The target was a DUF2170 family protein from Vibrio.

Target sequence: MSLTEINAFLNQCEHDWSVETHGESLSITNADGLTAIMVKSDSQILIETLLFPVSTVIDQAEFDNAIMYEQKALPLSGVAKTVVDQQPYYCAFGALSSKSIYENIALEVEVLFQNVQTILHFSHDFLNVSSH

Starting nanobody, numbered sequentially along the chain: QVQLVESGGGLVQAGDSLRLSCAASGRSTIFLPAGWFRQAPGKERERVASISRDGDTTDYADSVKGRFTISRDNAKRTLYLQMNTLKPEDTAVYYCAAIFLGEGEYWGQGTQVTVSS

Folding the sequences together gives this model.
Amino acid sequence: MSLTEINAFLNQCEHDWSVETHGESLSITNADGLTAIMVKSDSQILIETLLFPVSTVIDQAEFDNAIMYEQKALPLSGVAKTVVDQQPYYCAFGALSSKSIYENIALEVEVLFQNVQTILHFSHDFLNVSSH
Amino acid sequence: QVQLVESGGGLVQAGDSLRLSCAASGRSTIFLPAGWFRQAPGKERERVASISRDGDTTDYADSVKGRFTISRDNAKRTLYLQMNTLKPEDTAVYYCAAIFLGEGEYWGQGTQVTVSS
Repeated sequence: MSLTEINAFLNQCEHDWSVETHGESLSITNADGLTAIMVKSDSQILIETLLFPVSTVIDQAEFDNAIMYEQKALPLSGVAKTVVDQQPYYCAFGALSSKSIYENIALEVEVLFQNVQTILHFSHDFLNVSSH
Repeated sequence: QVQLVESGGGLVQAGDSLRLSCAASGRSTIFLPAGWFRQAPGKERERVASISRDGDTTDYADSVKGRFTISRDNAKRTLYLQMNTLKPEDTAVYYCAAIFLGEGEYWGQGTQVTVSS
């Protein structure tokens, strides 16, 4: 199955999502303004929501340790670092087999958006606006 | 691109109240933690108050506890600071700042608050 076919299915779901194709990826936005980016390889469908720069976290080592303990409780999602424009960011992500049925793909996107809310709540005490 | 714009500053007398507003403009984005900061002439910028994305957790500098209240309206993408029982030592430029999901940290240009005795 292709990203074009996945786009068609996700746009026809009863979810209030906006789905756009951007080259080799899909952009999925929900009613709350959360965005997930989906990419597909031969073996995997990866779905990510970019969270915040590593530089905005108070005591990165403490936060990374806390996330390592907490992320197993997130259904179908994890937390990782990724690089955007040469800056490290935290992201929430889910990974599926490229052979997943369309309903499992839609479920993963829905659960990822729910888990982002949980992660943001958990992260509150670790985030700070720089006073510089 | 996201912009933050403060409003509501001005000249008031000691004991008066002011309400500051900070509105986000530009692309639709989700506020993460946000806060108010201030800088008096000749002093370093200090945190005044902070608020979590959902509003459940707030924190205040000791100097303003019980007098200032931070709040937010996520539908309007606006942050507020209610300043009661103002003192001359509250005189400063007040800045809002926030972290936006997927974007990072942004600061406003500041609004002057002057409290005369």

All structures and changes in binding described here were computed, not measured.

The first variant carried I30Q, G102R and G104H. In the starting design, the first parent, I30 lay against the target's G33 and L34, G102 made a backbone-to-backbone hydrogen bond with its L51, and G104 grazed its P53. On this prediction, the edits would make binding much weaker. The variant could not be placed reliably, perhaps because replacing two glycines crowded or stiffened CDR3.

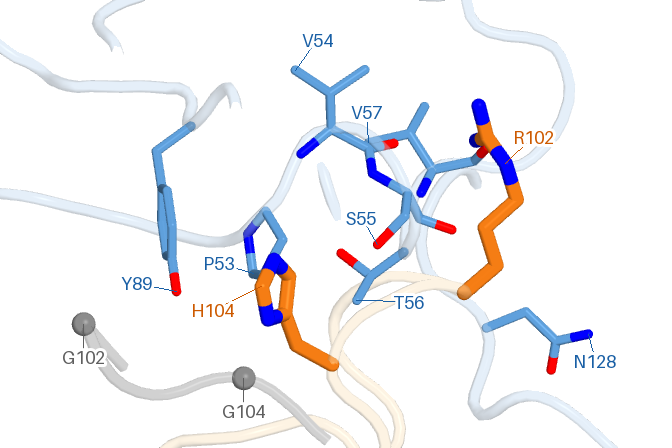
G102R and G104H, laid onto the parent's pose near the target's P53, T56 and Y89, with old side chains gray, new ones orange and target residues blue. These views use one predicted model apiece and draw its polar contacts as dashes; a bond that most other predictions lack is treated as absent in the text.

Next came D54S and A97P. D54 had only brushed the target's H121, while A97 rested on its V129. The binder bearing these edits was predicted to stick far worse than the parent. Its position on the target was uncertain. Proline lacks a backbone NH and may have disturbed the strand entering CDR3.

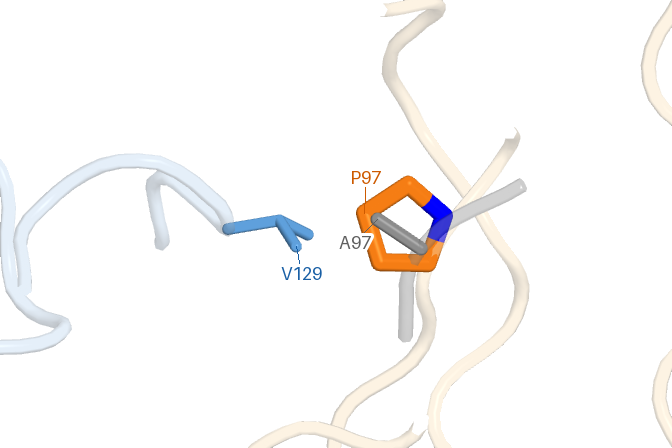
A97P beside the target's V129.

G102L, E103I and E105T all fell in CDR3. G102 bonded to the target's L51, E103 skimmed its Y89, and E105 contacted its V129 and S130, hydrogen-bonding to the S130 backbone. With these edits, the modelled binder ended up binding much worse. No dependable complex emerged. Three branched side chains may have reshaped a loop that gripped partly through backbone bonds.

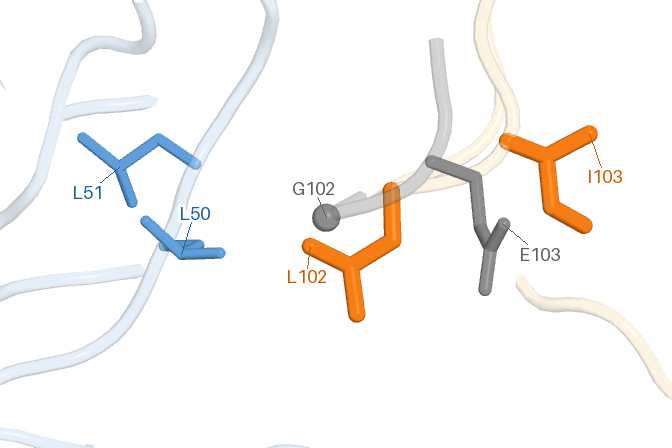
G102L and E103I near the target's L50 and L51.

S52T and L101E replaced a serine lying against the target's H124 and a leucine nestled against its L51 and L120. Against the parent, the pair likely lost on predicted binding. The pose was unresolved, but burying a carboxylate among leucines is usually costly, making L101E the likelier cause.

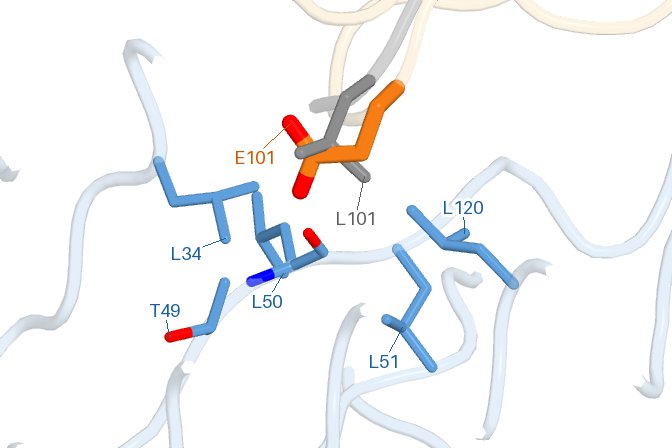
L101E among the target's L34, L51 and L120.

P33M and E105Q changed a proline touching the target's L127 and the glutamate beside its V129 and S130. On this prediction, they would make binding stronger. M33 reached both L127 and N128 of the target, and Q105 kept the bond to the S130 backbone. The binder's T57 gained a hydrogen bond to the target's D125, although R53 left its L120. Methionine's longer reach plausibly helped, though neither edit was tried alone. Both passed into the new parent.

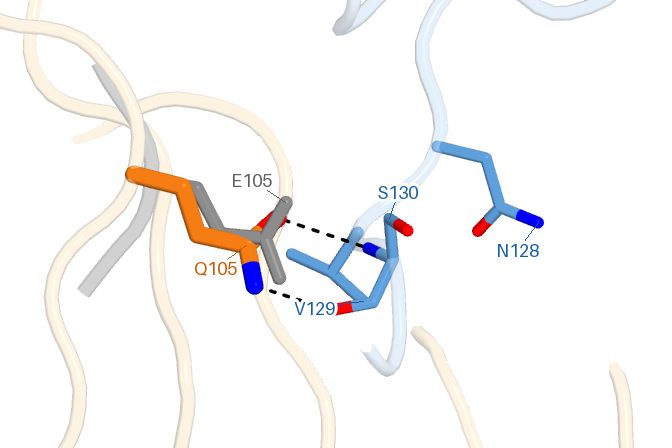
E105Q beside the target's N128, V129 and S130.

A34Y, A97M and L101Y enlarged three side chains. A34 had lightly touched the target's V129, A97 sat against it, and L101 met its L51 and L120. This binder was expected to stick far worse than the parent. It had no trustworthy pose, which suggested too much bulk in at least one snug site.

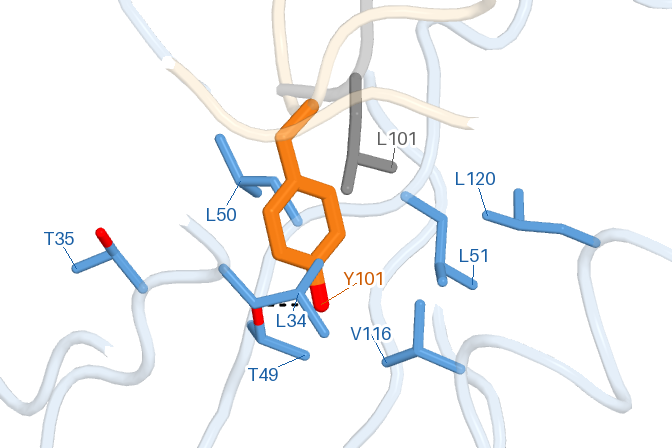
L101Y among the target's L34, L51, V116 and L120.

Another variant combined L32T, G35Y and G102H. L32 had contacted the target's L120 and L127, G35 grazed its V129, and G102 bonded to its L51. The binder ended up with weaker predicted binding. Y35 met the target's V129 and bonded to its L127 backbone, but T32 kept only L120, and H102 traded L51 for bonds to the target's T35 and L50 backbones. The binder's F37 also lost the target's S130 and S131. The new bonds apparently did not repay these losses.

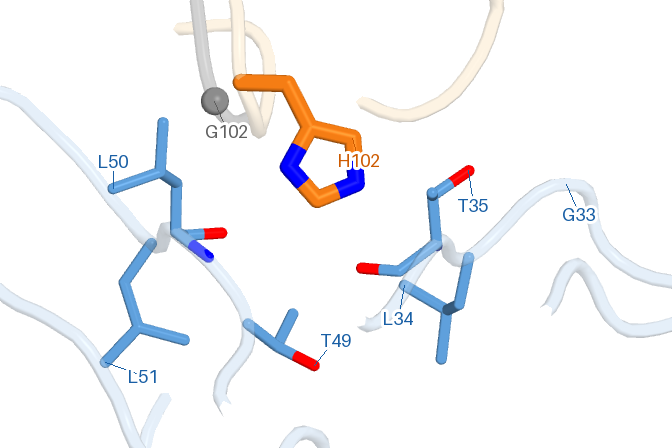
G102H near the target's T35, L50 and L51.

L32M, R53N and D54S followed. L32 lay on the target's L120 and L127, R53 hydrogen-bonded to its Q117, and D54 brushed its H124. Against the parent, the modelled variant likely lost on binding. M32 added the target's F52, and the binder's S50 bonded to the target's N128, but neither N53 nor S54 held a lasting contact. Asparagine was probably too short to reach the helix that arginine had touched.

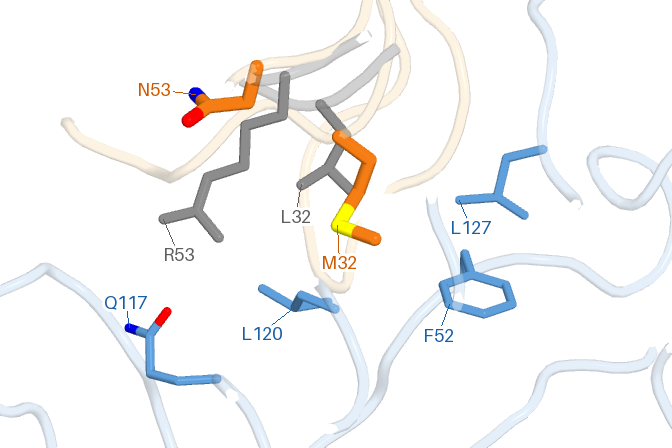
L32M and R53N with the target's F52, Q117, L120 and L127.

T57F and I99L replaced a threonine bonded to the target's D125 and an isoleucine against its T56 and V129. On this prediction, they would make binding weaker. F57, whose side chain cannot make that bond, only skimmed D125, and the binder's S52 lost the target's H124. L99 kept the target's T56 but exchanged V129 for F52 and L127. Both the lost bond and leucine's different branching may have mattered.

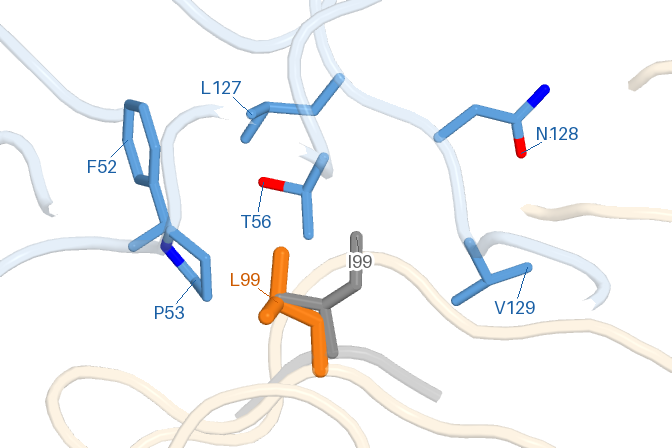
I99L among the target's F52, T56, L127 and V129.

F31I, R53W and T57R came together. F31 had no regular target contact, while R53 and T57 bonded to the target's Q117 and D125, respectively. The binder bearing them was predicted to stick better than the parent. I31 remained uninvolved and W53 only grazed Q117, but R57 bonded to the target's L127 backbone. The binder's S50 and D54 gained bonds to the target's N128 and H124, and L32 reached its F52. This wider polar network around the helix end may explain the gain. All three edits were carried forward.

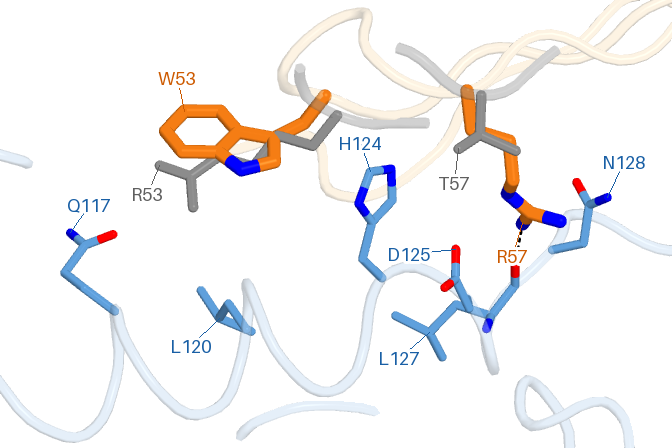
T57R and R53W along the target's Q117, H124, D125 and L127.

I30N, L32V and D56L altered three contacts: I30 with the target's L34, L32 with its F52, L120 and L127, and D56 with its H124. With these edits, the modelled binder ended up binding worse. N30 bonded to the target's D32 backbone and W53 settled against its Q117 and L120, but V32 retained only L120 and L56 lost contact. Valine, like threonine earlier, seemed too short to span the hydrophobic patch.

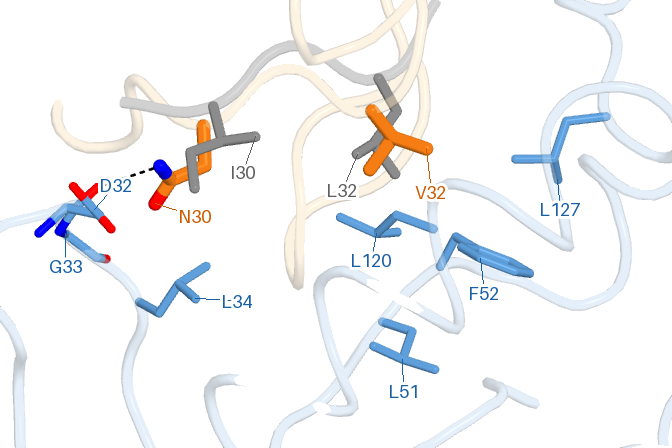
L32V and I30N near the target's D32, L34, F52, L120 and L127.

The next edits were R57Y, F100P and G102R. R57 bonded to the target's L127 backbone, F100 brushed its L51, and G102 paired with the L51 backbone. Against the parent, they likely lost heavily on predicted binding. Y57 lay on the target's H124 without arginine's bond, D54 lost its bond to H124, and P100 made no lasting contact. R102 kept the L51 bond and added the target's L50, so the damage may have come from the thinner CDR2 network or a strained CDR3.

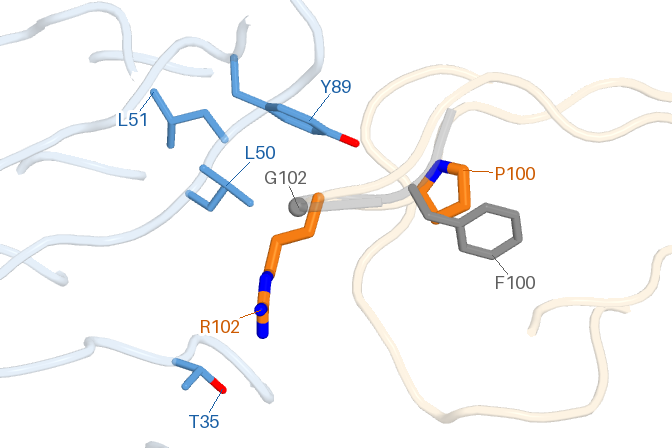
G102R and F100P near the target's L50, L51 and Y89.

A34M, D56S and I99V replaced an alanine grazing the target's V129, an aspartate against its H124, and an isoleucine touching its T56, N128 and V129. On this prediction, they would make binding stronger. M34 still only grazed V129, S56 hydrogen-bonded to H124, and V99, beta-branched like isoleucine, kept T56 and V129. The binder's W53 now lay across the target's L120, H124 and L127. Smaller side chains may have let CDR2 settle closer to the helix. This variant became the parent.

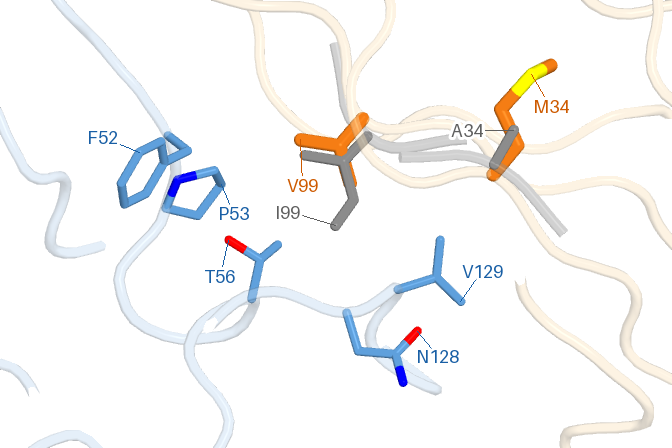
I99V and A34M near the target's T56, N128 and V129.

L32I and S50I changed a leucine on the target's F52 and L120 and a serine bonded to its N128. This binder was expected to stick far worse than the parent. I32 kept both partners, whereas I50 gave up the bond and touched the target's V129. The binder's R47 picked up N128, but M33 lost it, S52 lost its bond to the target's H124, and W53 left its L120. A hydrophobic residue amid the polar network was the likelier problem, though neither edit was isolated.

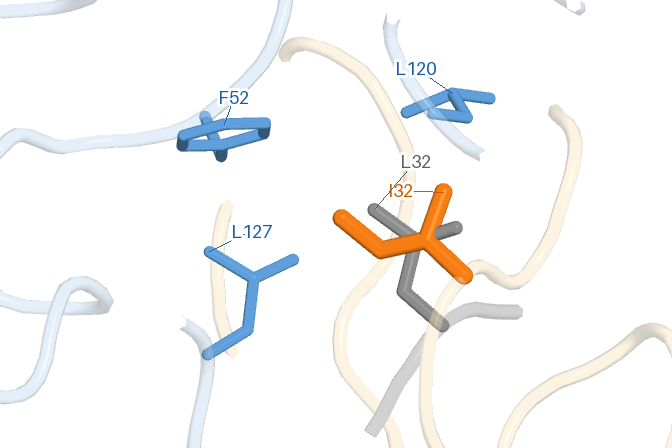
L32I beside the target's F52, L120 and L127.

S28K, A97Y and G102W replaced a serine skimming the target's D32 and G33, the alanine on its V129, and the glycine bonded to its L51. The binder ended up with much weaker predicted binding. No reliable pose was found, plausibly because aromatic rings did not fit where alanine and glycine had been.

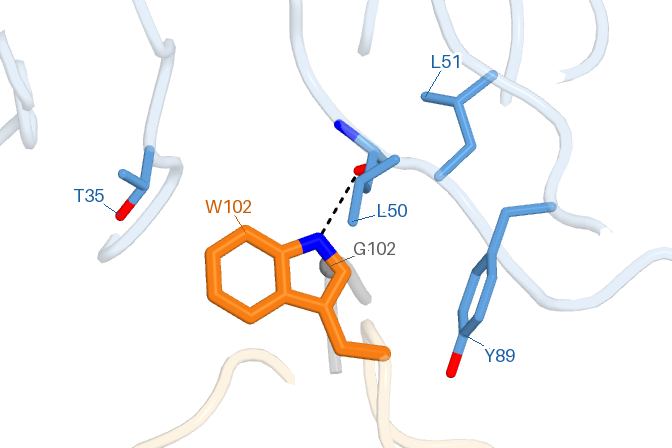
G102W near the target's T35, L50, L51 and Y89.

The best design, predicted to bind far better than the start and with a confidently modelled interface, carried F31I, P33M, A34M, R53W, D56S, T57R, I99V and E105Q.

Final sequence: QVQLVESGGGLVQAGDSLRLSCAASGRSTIILMMGWFRQAPGKERERVASISWDGSRTDYADSVKGRFTISRDNAKRTLYLQMNTLKPEDTAVYYCAAVFLGEGQYWGQGTQVTVSS

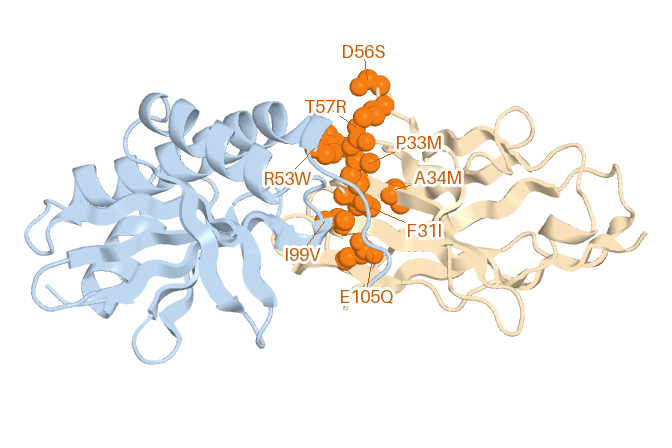
The whole final complex, with the target pale blue, the binder pale orange and side chains that differ from the start as orange spheres.

The predictions favored three features, though edits always came in groups, so single-position preferences remained inferences. First, the target's hydrophobic patch of L34, L51, F52, V116 and L120 suited leucines at binder positions 32 and 101, with G102 bonding to the L51 backbone. Second, the target's H124, L127 and N128 suited polar partners, namely the binder's S50, S52, D54, S56 and R57, flanked by the larger nonpolar surfaces of M33 and W53. Third, the target's V129 suited compact A97 and beta-branched V99, with F37 and W107 covering the target's tail and Q105 bonding to its S130 backbone.

The predictions argued against replacing the binder's L32, A97, L101 or G102, since every variant that did so fared worse. They also discouraged proline in CDR3, and hydrophobic or aromatic side chains in place of the hydrogen-bonding residues at binder positions 50, 56 and 57.